Mutating a nanobody against a Thermoprotei nucleotidyltransferase domain protein

The target is a nucleotidyltransferase domain-containing protein from Thermoprotei.

Target sequence: MSINYYEVELEKVKEAVREVLEKYDYILIAVIFGSVLRRRIVRDVDIGIITSRPLAFRELTEIASQLEEKLSVEIDIVPLEEAPPLLRYKALSEGLIVINRDPKKYHYLLSEAFMELNDFEISLKMASKKPGVQ

Starting nanobody, numbered sequentially along the chain: QVQLQESGGGLVQAGGSLRLSCAASGTIEYFFRMGWYRQAPGKERELVASISFDGRTNYADSVKGRFTISRDNAKNTVYLQMNSLKPEDTAVYYCAVGPSMRSPGEEYYSYWGQGTQVTVSS

Structure prediction before any mutation:
Amino acid sequence: MSINYYEVELEKVKEAVREVLEKYDYILIAVIFGSVLRRRIVRDVDIGIITSRPLAFRELTEIASQLEEKLSVEIDIVPLEEAPPLLRYKALSEGLIVINRDPKKYHYLLSEAFMELNDFEISLKMASKKPGVQ
Amino acid sequence: QVQLQESGGGLVQAGGSLRLSCAASGTIEYFFRMGWYRQAPGKERELVASISFDGRTNYADSVKGRFTISRDNAKNTVYLQMNSLKPEDTAVYYCAVGPSMRSPGEEYYSYWGQGTQVTVSS
Repeated sequence: MSINYYEVELEKVKEAVREVLEKYDYILIAVIFGSVLRRRIVRDVDIGIITSRPLAFRELTEIASQLEEKLSVEIDIVPLEEAPPLLRYKALSEGLIVINRDPKKYHYLLSEAFMELNDFEISLKMASKKPGVQ
Repeated sequence: QVQLQESGGGLVQAGGSLRLSCAASGTIEYFFRMGWYRQAPGKERELVASISFDGRTNYADSVKGRFTISRDNAKNTVYLQMNSLKPEDTAVYYCAVGPSMRSPGEEYYSYWGQGTQVTVSS
């Protein structure tokens, strides 16, 4: 099975993501994250979302398909509230914000992810018993 | 809270077969990708296979043609049929679940099982 790579332009991605996702009132926050922020040639485009309610698989695949048609690239839509804390933190802190309908929730989830990472790091240090772990 | 329970590991002679199962329990909002990773002593954990909610699969090159991943969405259970086993397949096998539809990378998985040992003797 071959690995597909796509050439993309970030400004076109940003425009398409905003145009498609803004139609959905339940999408409170959308960010573009991952390799597309740094590279023109990618395997896919990662889009993190925070929604007012959980979405079914079909709802997410419909949105992804619309973006895939516009951009001719594979789209991975990631519900950030269910993502691992490190991924959620990176997406919210480093991602390109395309939709932000709820700035308070954005800051809350970013802070919560940061705190979860700190708690995990503290637990690793306590369980390690060996010096040098930072 | 999600819990993953692996089963089906054990000792088998080279050329033999094993079938791993992993059932996910608890409240799962987004279990779109399930997968199997393995870690041999002294090595980094590596992808073996992953499968999305709609059945799309990814396999490590080292297992293509020998291993088959499948899932039962009604039971939130993922399976790994391992045929033509080699001593090089000896590892602890971990199942994992995450919200990504496309990305099989380890960083996209939110929940991990405790692991089940697979040992292939020569």

All structures and mutation effects here are computed rather than measured, with each effect inferred from how a prediction scores the interface.

The first mutant combines F53E in CDR2 with Y109F in CDR3, and the modelled interface improves. Binder position 53 lies against target F57 with either side chain, while position 109 only grazes target P84 before and after. The contacts shift elsewhere: binder M101 and Y108 reach target A64 and V78, respectively, while binder Y30 leaves target L60 and binder P99 leaves target P79. Neither mutation can be credited alone. Both are kept, and this mutant becomes the reference, the best design so far.

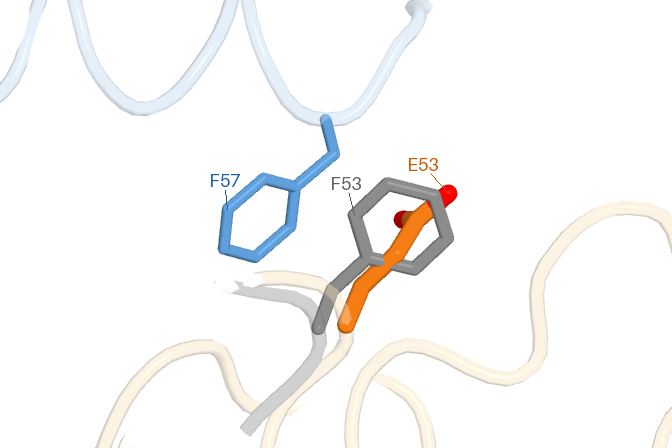
F53E beside target F57, with the old side chain in gray, the new one in orange and target residues in blue. Throughout, dashed lines are the polar contacts of just the one model drawn; the description keeps to bonds found in a majority of the models.

G105R, in CDR3, is predicted to be helpful. Neither glycine nor arginine makes a lasting contact with the target here, and binder S103 loses its hydrogen bond to target D76, so the contacts do not explain the gain. R105 joins the reference.

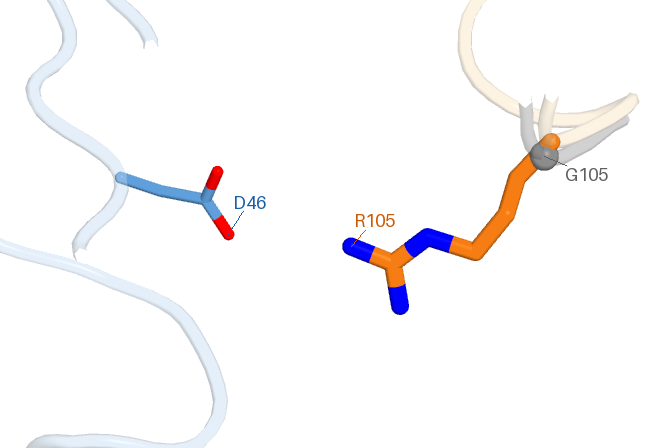
G105R, shown with target D46.

Together, E29D in CDR1 and S110D in CDR3 are expected to reduce affinity greatly. The shorter binder D29 no longer reaches target P54 but remains near the like charge of target E82. Binder D110 still rests on target P84, yet lacks the serine's hydrogen bond to the backbone of target E82. Adding a carboxylate near this acidic residue may be costly, though the two effects cannot be separated. The reference is unchanged.

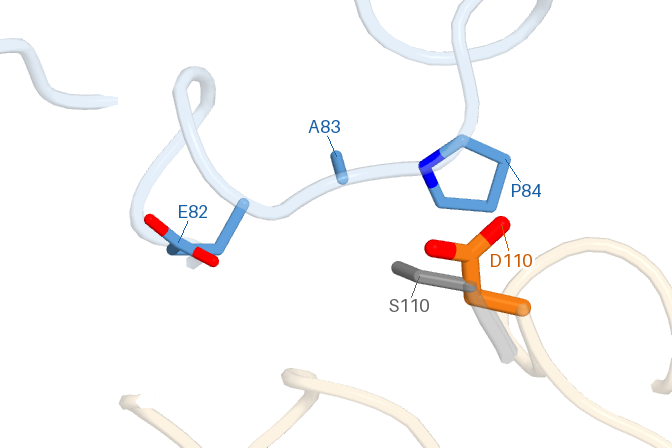
S110D with target E82, A83 and P84.

With E29I in CDR1 and Y108R in CDR3, the mutant is far inferior by the score. In the reference, binder E29 touches target P54, and binder Y108 hydrogen-bonds to target D46 while lying against target V78 and L87. The mutant cannot be placed reliably on the target, so its contacts offer no explanation. Both mutations are dropped.

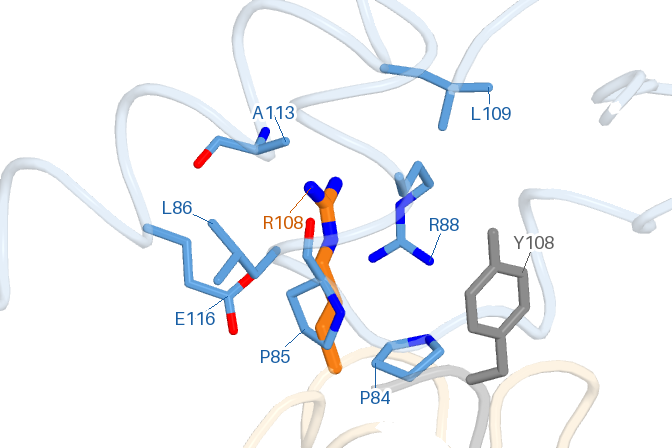
Y108R, with the mutant superimposed on the earlier design's pose, near target P84, L86, R88 and E116.

The CDR3 pair S103Q and S110R is predicted to be harmless, with no clear gain. Binder S103 only brushes target D76, whereas Q103 hydrogen-bonds to target D44. Binder R110 gives up the serine's hydrogen bond, but stretches along target E82 to P85 and forms a salt bridge with target E116. The backbones of binder E29 and Y30 also gain hydrogen bonds to target E82. The cost of ordering and desolvating long polar side chains may offset these additions. The reference keeps both serines.

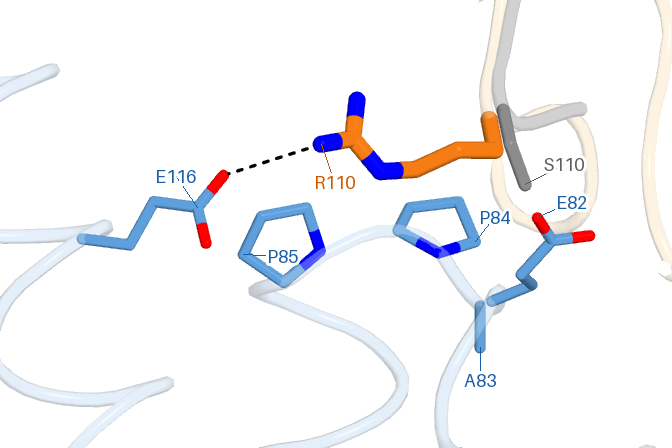
S110R alongside target E82, A83, P84, P85 and E116.

F32M, in CDR1, makes the modelled interface deteriorate. The binder's phenylalanine covers target A56, F57 and L60, while methionine retains F57 and L60 but loses A56. A flat, rigid ring probably fills this hydrophobic patch better than a flexible chain of similar greasiness. F32 stays.

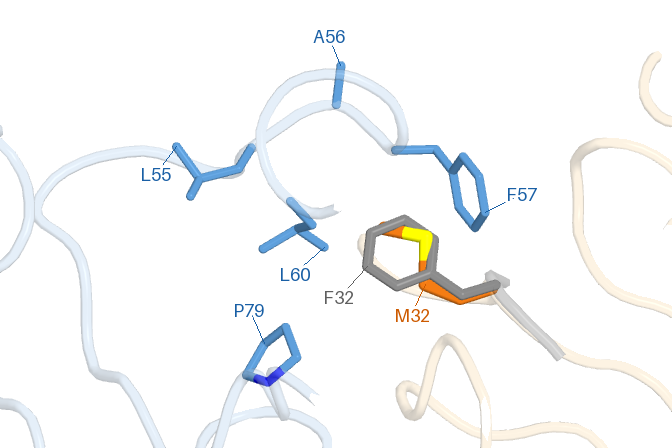
F32M among target L55, A56, F57, L60 and P79.

The CDR3 mutation E107V is predicted to be very harmful and is discarded. Either side chain only skims target P84 and L87, so direct contacts do not account for the loss. One possibility is that valine, which branches close to the backbone, disturbs the shape of the loop next to binder Y108.

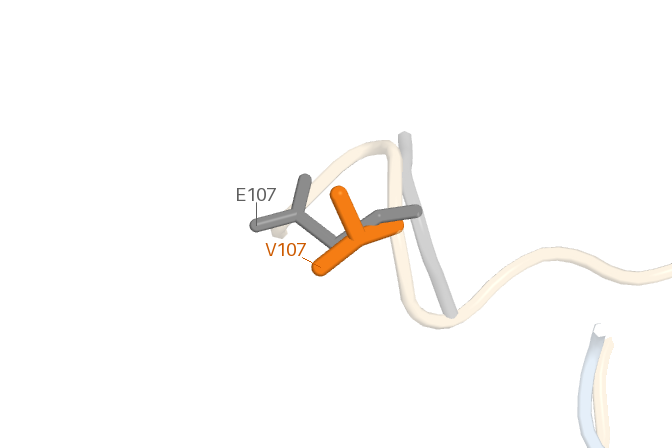
E107V, with no target residue near enough to be drawn.

Y108I, also in CDR3, is expected to reduce affinity sharply. Isoleucine keeps the contact with target L87, but loses target V78 and the hydrogen bond to target D46. This site appears to need both features of tyrosine: a ring that spans the hydrophobic residues and a hydroxyl that reaches the carboxylate beyond them. The reference retains Y108.

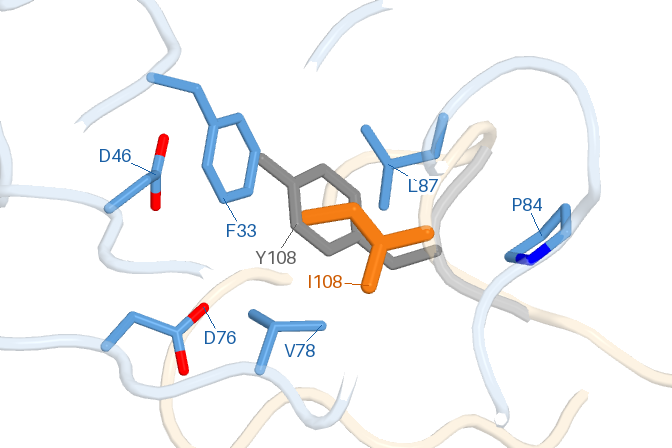
Y108I with target F33, D46, V78 and L87.

When P99Y and R102N are made together in CDR3, the modelled interface deteriorates badly. Binder Y99 touches target P79 and E82, where proline touches E82 and A83. Binder N102 preserves the hydrogen bonds to target I75 and D76 and meets target E74, but loses the arginine's salt bridge to target E68. Binder E29 and Y30 also lose some packing. New bonds, from binder R105 to target D44 and from the binder S103 backbone to target D76, evidently do not compensate. Either the missing bridge or the loss of proline's rigidity could be responsible, and neither mutation is kept.

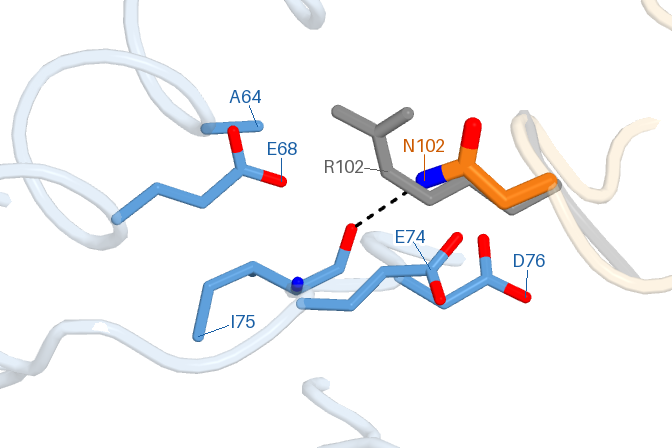
R102N near target E68, E74, I75 and D76.

The CDR3 mutant carrying R105K and Y108S is much inferior by the score and is set aside. Binder position 105 stays positive and still has no stable partner on the target. Binder S108 merely grazes target P84 and L87, giving up the tyrosine's packing and its hydrogen bond to target D46, although the backbone of binder S103 gains a bond to target D76. Given the result for Y108I, the missing tyrosine is the likelier cause.

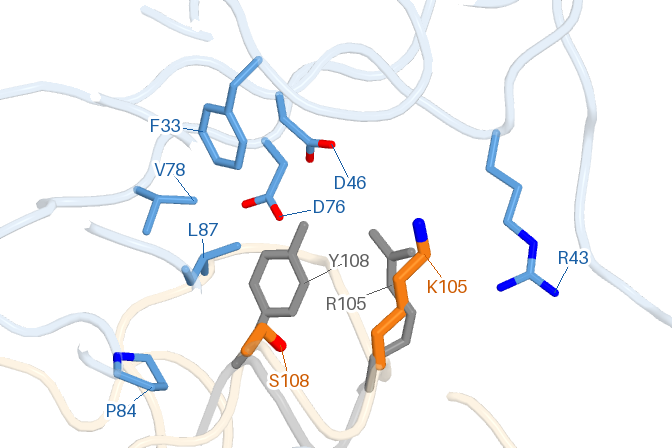
Y108S and R105K with target F33, R43, D46, V78 and L87.

I28T, in CDR1, leaves the modelled interface about as good as before. Threonine hydrogen-bonds to target E82, which isoleucine hardly reaches, while binder E29 slips off target P54. A surface hydrogen bond often brings little because it replaces bonds to water, and that may apply here. The mutation is not adopted.

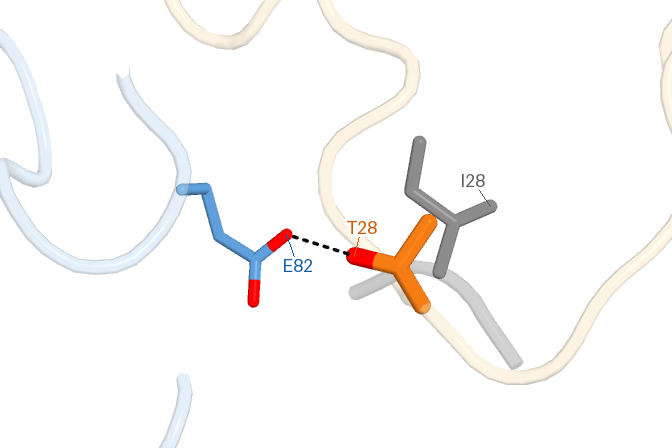
I28T beside target E82.

At the same position, I28V is predicted to be harmless but no help. The smaller valine loses even the faint contact with target E82. Since isoleucine, threonine and valine fare alike, this binder side chain seems to contribute little to the interface. The reference keeps I28.

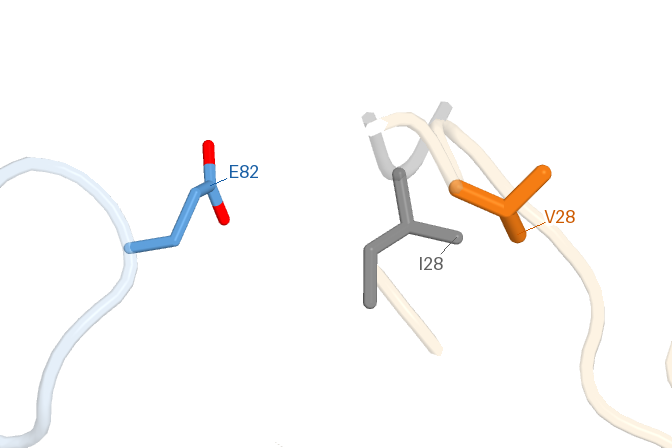
I28V beside target E82.

M101I, in CDR3, is expected to enhance affinity. Like methionine, isoleucine sits against target F57, L60, T61 and I77, and its backbone hydrogen-bonds to target D76. It loses target A64, but adds packing on D76 and a main-chain hydrogen bond with the backbone of target I77. Beta-branched residues favor an extended backbone, so isoleucine may help the loop pair with this target strand while still filling the hydrophobic site. Elsewhere, the backbones of binder E29 and Y30 bond to target E82, and binder S52 meets target F57. This mutant becomes the reference.

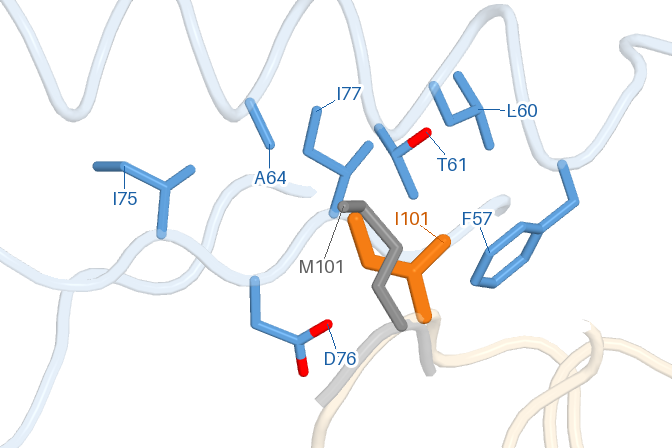
M101I among target F57, L60, T61, A64, D76 and I77.

With P99H in CDR3, the modelled interface deteriorates severely. The binder's proline nestles against target P79, E82 and A83, whereas histidine contacts only E82, hydrogen-bonding to its backbone. Binder Y30 gains target P54, but the losses are widespread: the salt bridge from binder R56 to target E74, the backbone pairing of binder I101 with target I77, and the contact of binder Y108 with target V78. Proline probably holds CDR3 in a shape on which other contacts depend, and it stays.

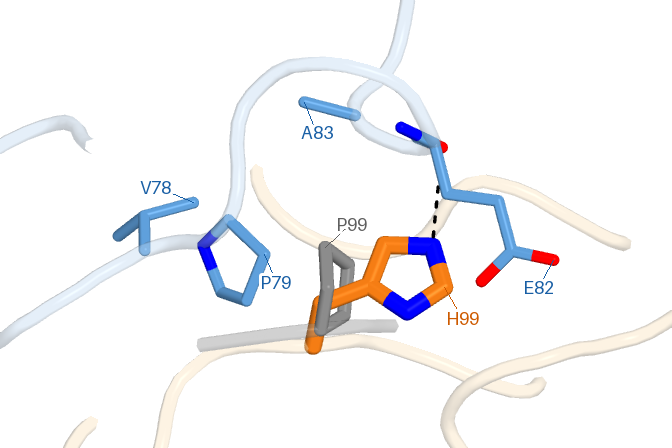
P99H with target V78, P79, E82 and A83.

D54E, in CDR2, is predicted to be harmful. Both acids lie against target F57, but with glutamate in place, binder S52 loses its contact with that ring. The charge is unchanged, so the extra length may upset the fit of the loop. D54 is retained.

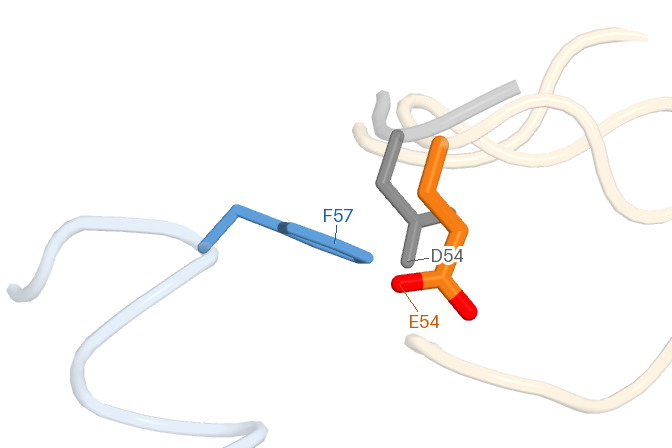
D54E next to target F57.

Combining Y108L and Y111R in CDR3 gives a mutant far inferior by the score. Binder L108 holds on to target V78 and L87, but loses target F33 and D46, both of which the tyrosine now contacts. Binder Y111 packs against and hydrogen-bonds to target E82, whereas R111 scarcely reaches it despite the opposite charge. Binder S110 gains target A83, but the backbone bonds from binder E29 and Y30 to target E82, and from binder I101 to target I77, disappear. The result fits the other Y108 replacements, though Y111R may share the blame. Neither is kept.

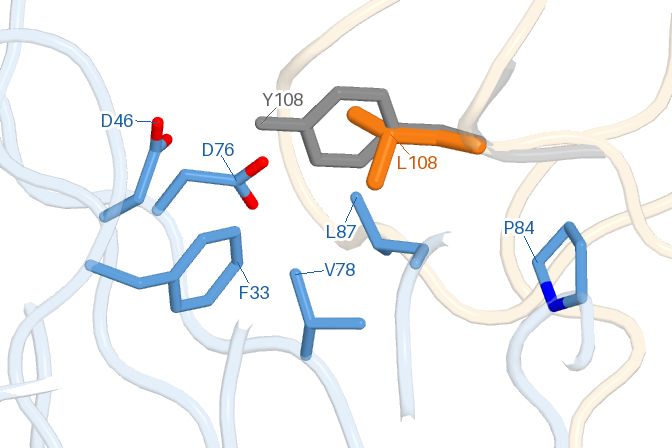
Y108L with target F33, D46, V78 and L87.

E29R, in CDR1, is expected to leave affinity about the same and is not adopted. Arginine, like glutamate, leans on target P54 and hydrogen-bonds to target E82 through its backbone. Neither contact needs a particular charge, which probably explains why reversing it matters so little.

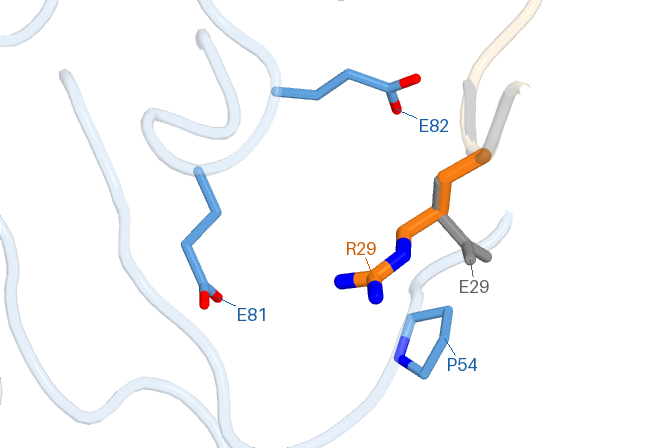
E29R near target P54, E81 and E82.

The best design overall is the reference carrying F53E, M101I, G105R and Y109F. It is far superior to the starting nanobody by the score, and its interface is predicted with confidence.

Final sequence: QVQLQESGGGLVQAGGSLRLSCAASGTIEYFFRMGWYRQAPGKERELVASISEDGRTNYADSVKGRFTISRDNAKNTVYLQMNSLKPEDTAVYYCAVGPSIRSPREEYFSYWGQGTQVTVSS

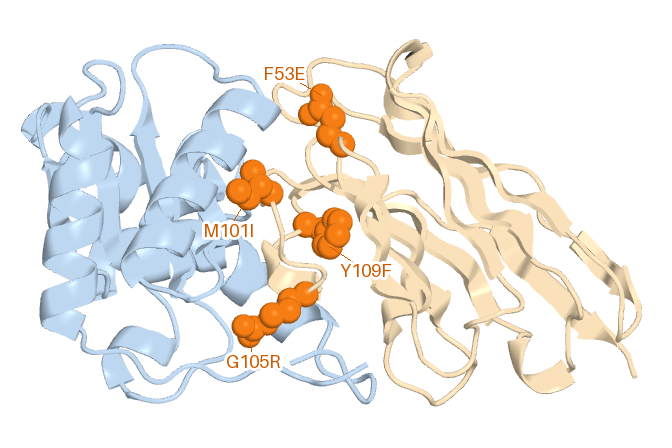
The whole final complex, with the target in pale blue, the binder in pale orange and the side chains that differ from the start as orange spheres.

Against this target, the predictions favor a CDR3 that runs along the target strand from I75 to V78 and forms hydrogen bonds through its backbone. At binder position 101 they prefer isoleucine to methionine, filling the hydrophobic site at target F57, L60 and I77. They favor proline at binder position 99, probably for loop shape, and tyrosine at 108, whose ring and hydroxyl suit target F33, V78, L87 and D46. Binder R102 supplies a salt bridge to target E68, although its contribution is never isolated.

Around this core, the predictions favor an aromatic ring at binder position 32 and the short aspartate at 54, both against target F57. Target E82 is held by binder Y30, S110, Y111 and the backbone of E29. Binder R105 is preferred to glycine and E107 to valine, for reasons the contacts do not reveal. There is room for variation at binder position 28, which accepts threonine or valine, and at 29, which accepts arginine.

The predictions argue against replacing binder Y108 or P99, swapping the ring at position 32 for methionine, or lengthening the acid at 54. With less certainty, they also disfavor an acid at binder position 110, near target E82. Extra polar contacts at the edge of the site bring no predicted gain in these mutants, so the modelled fit of the core deserves priority.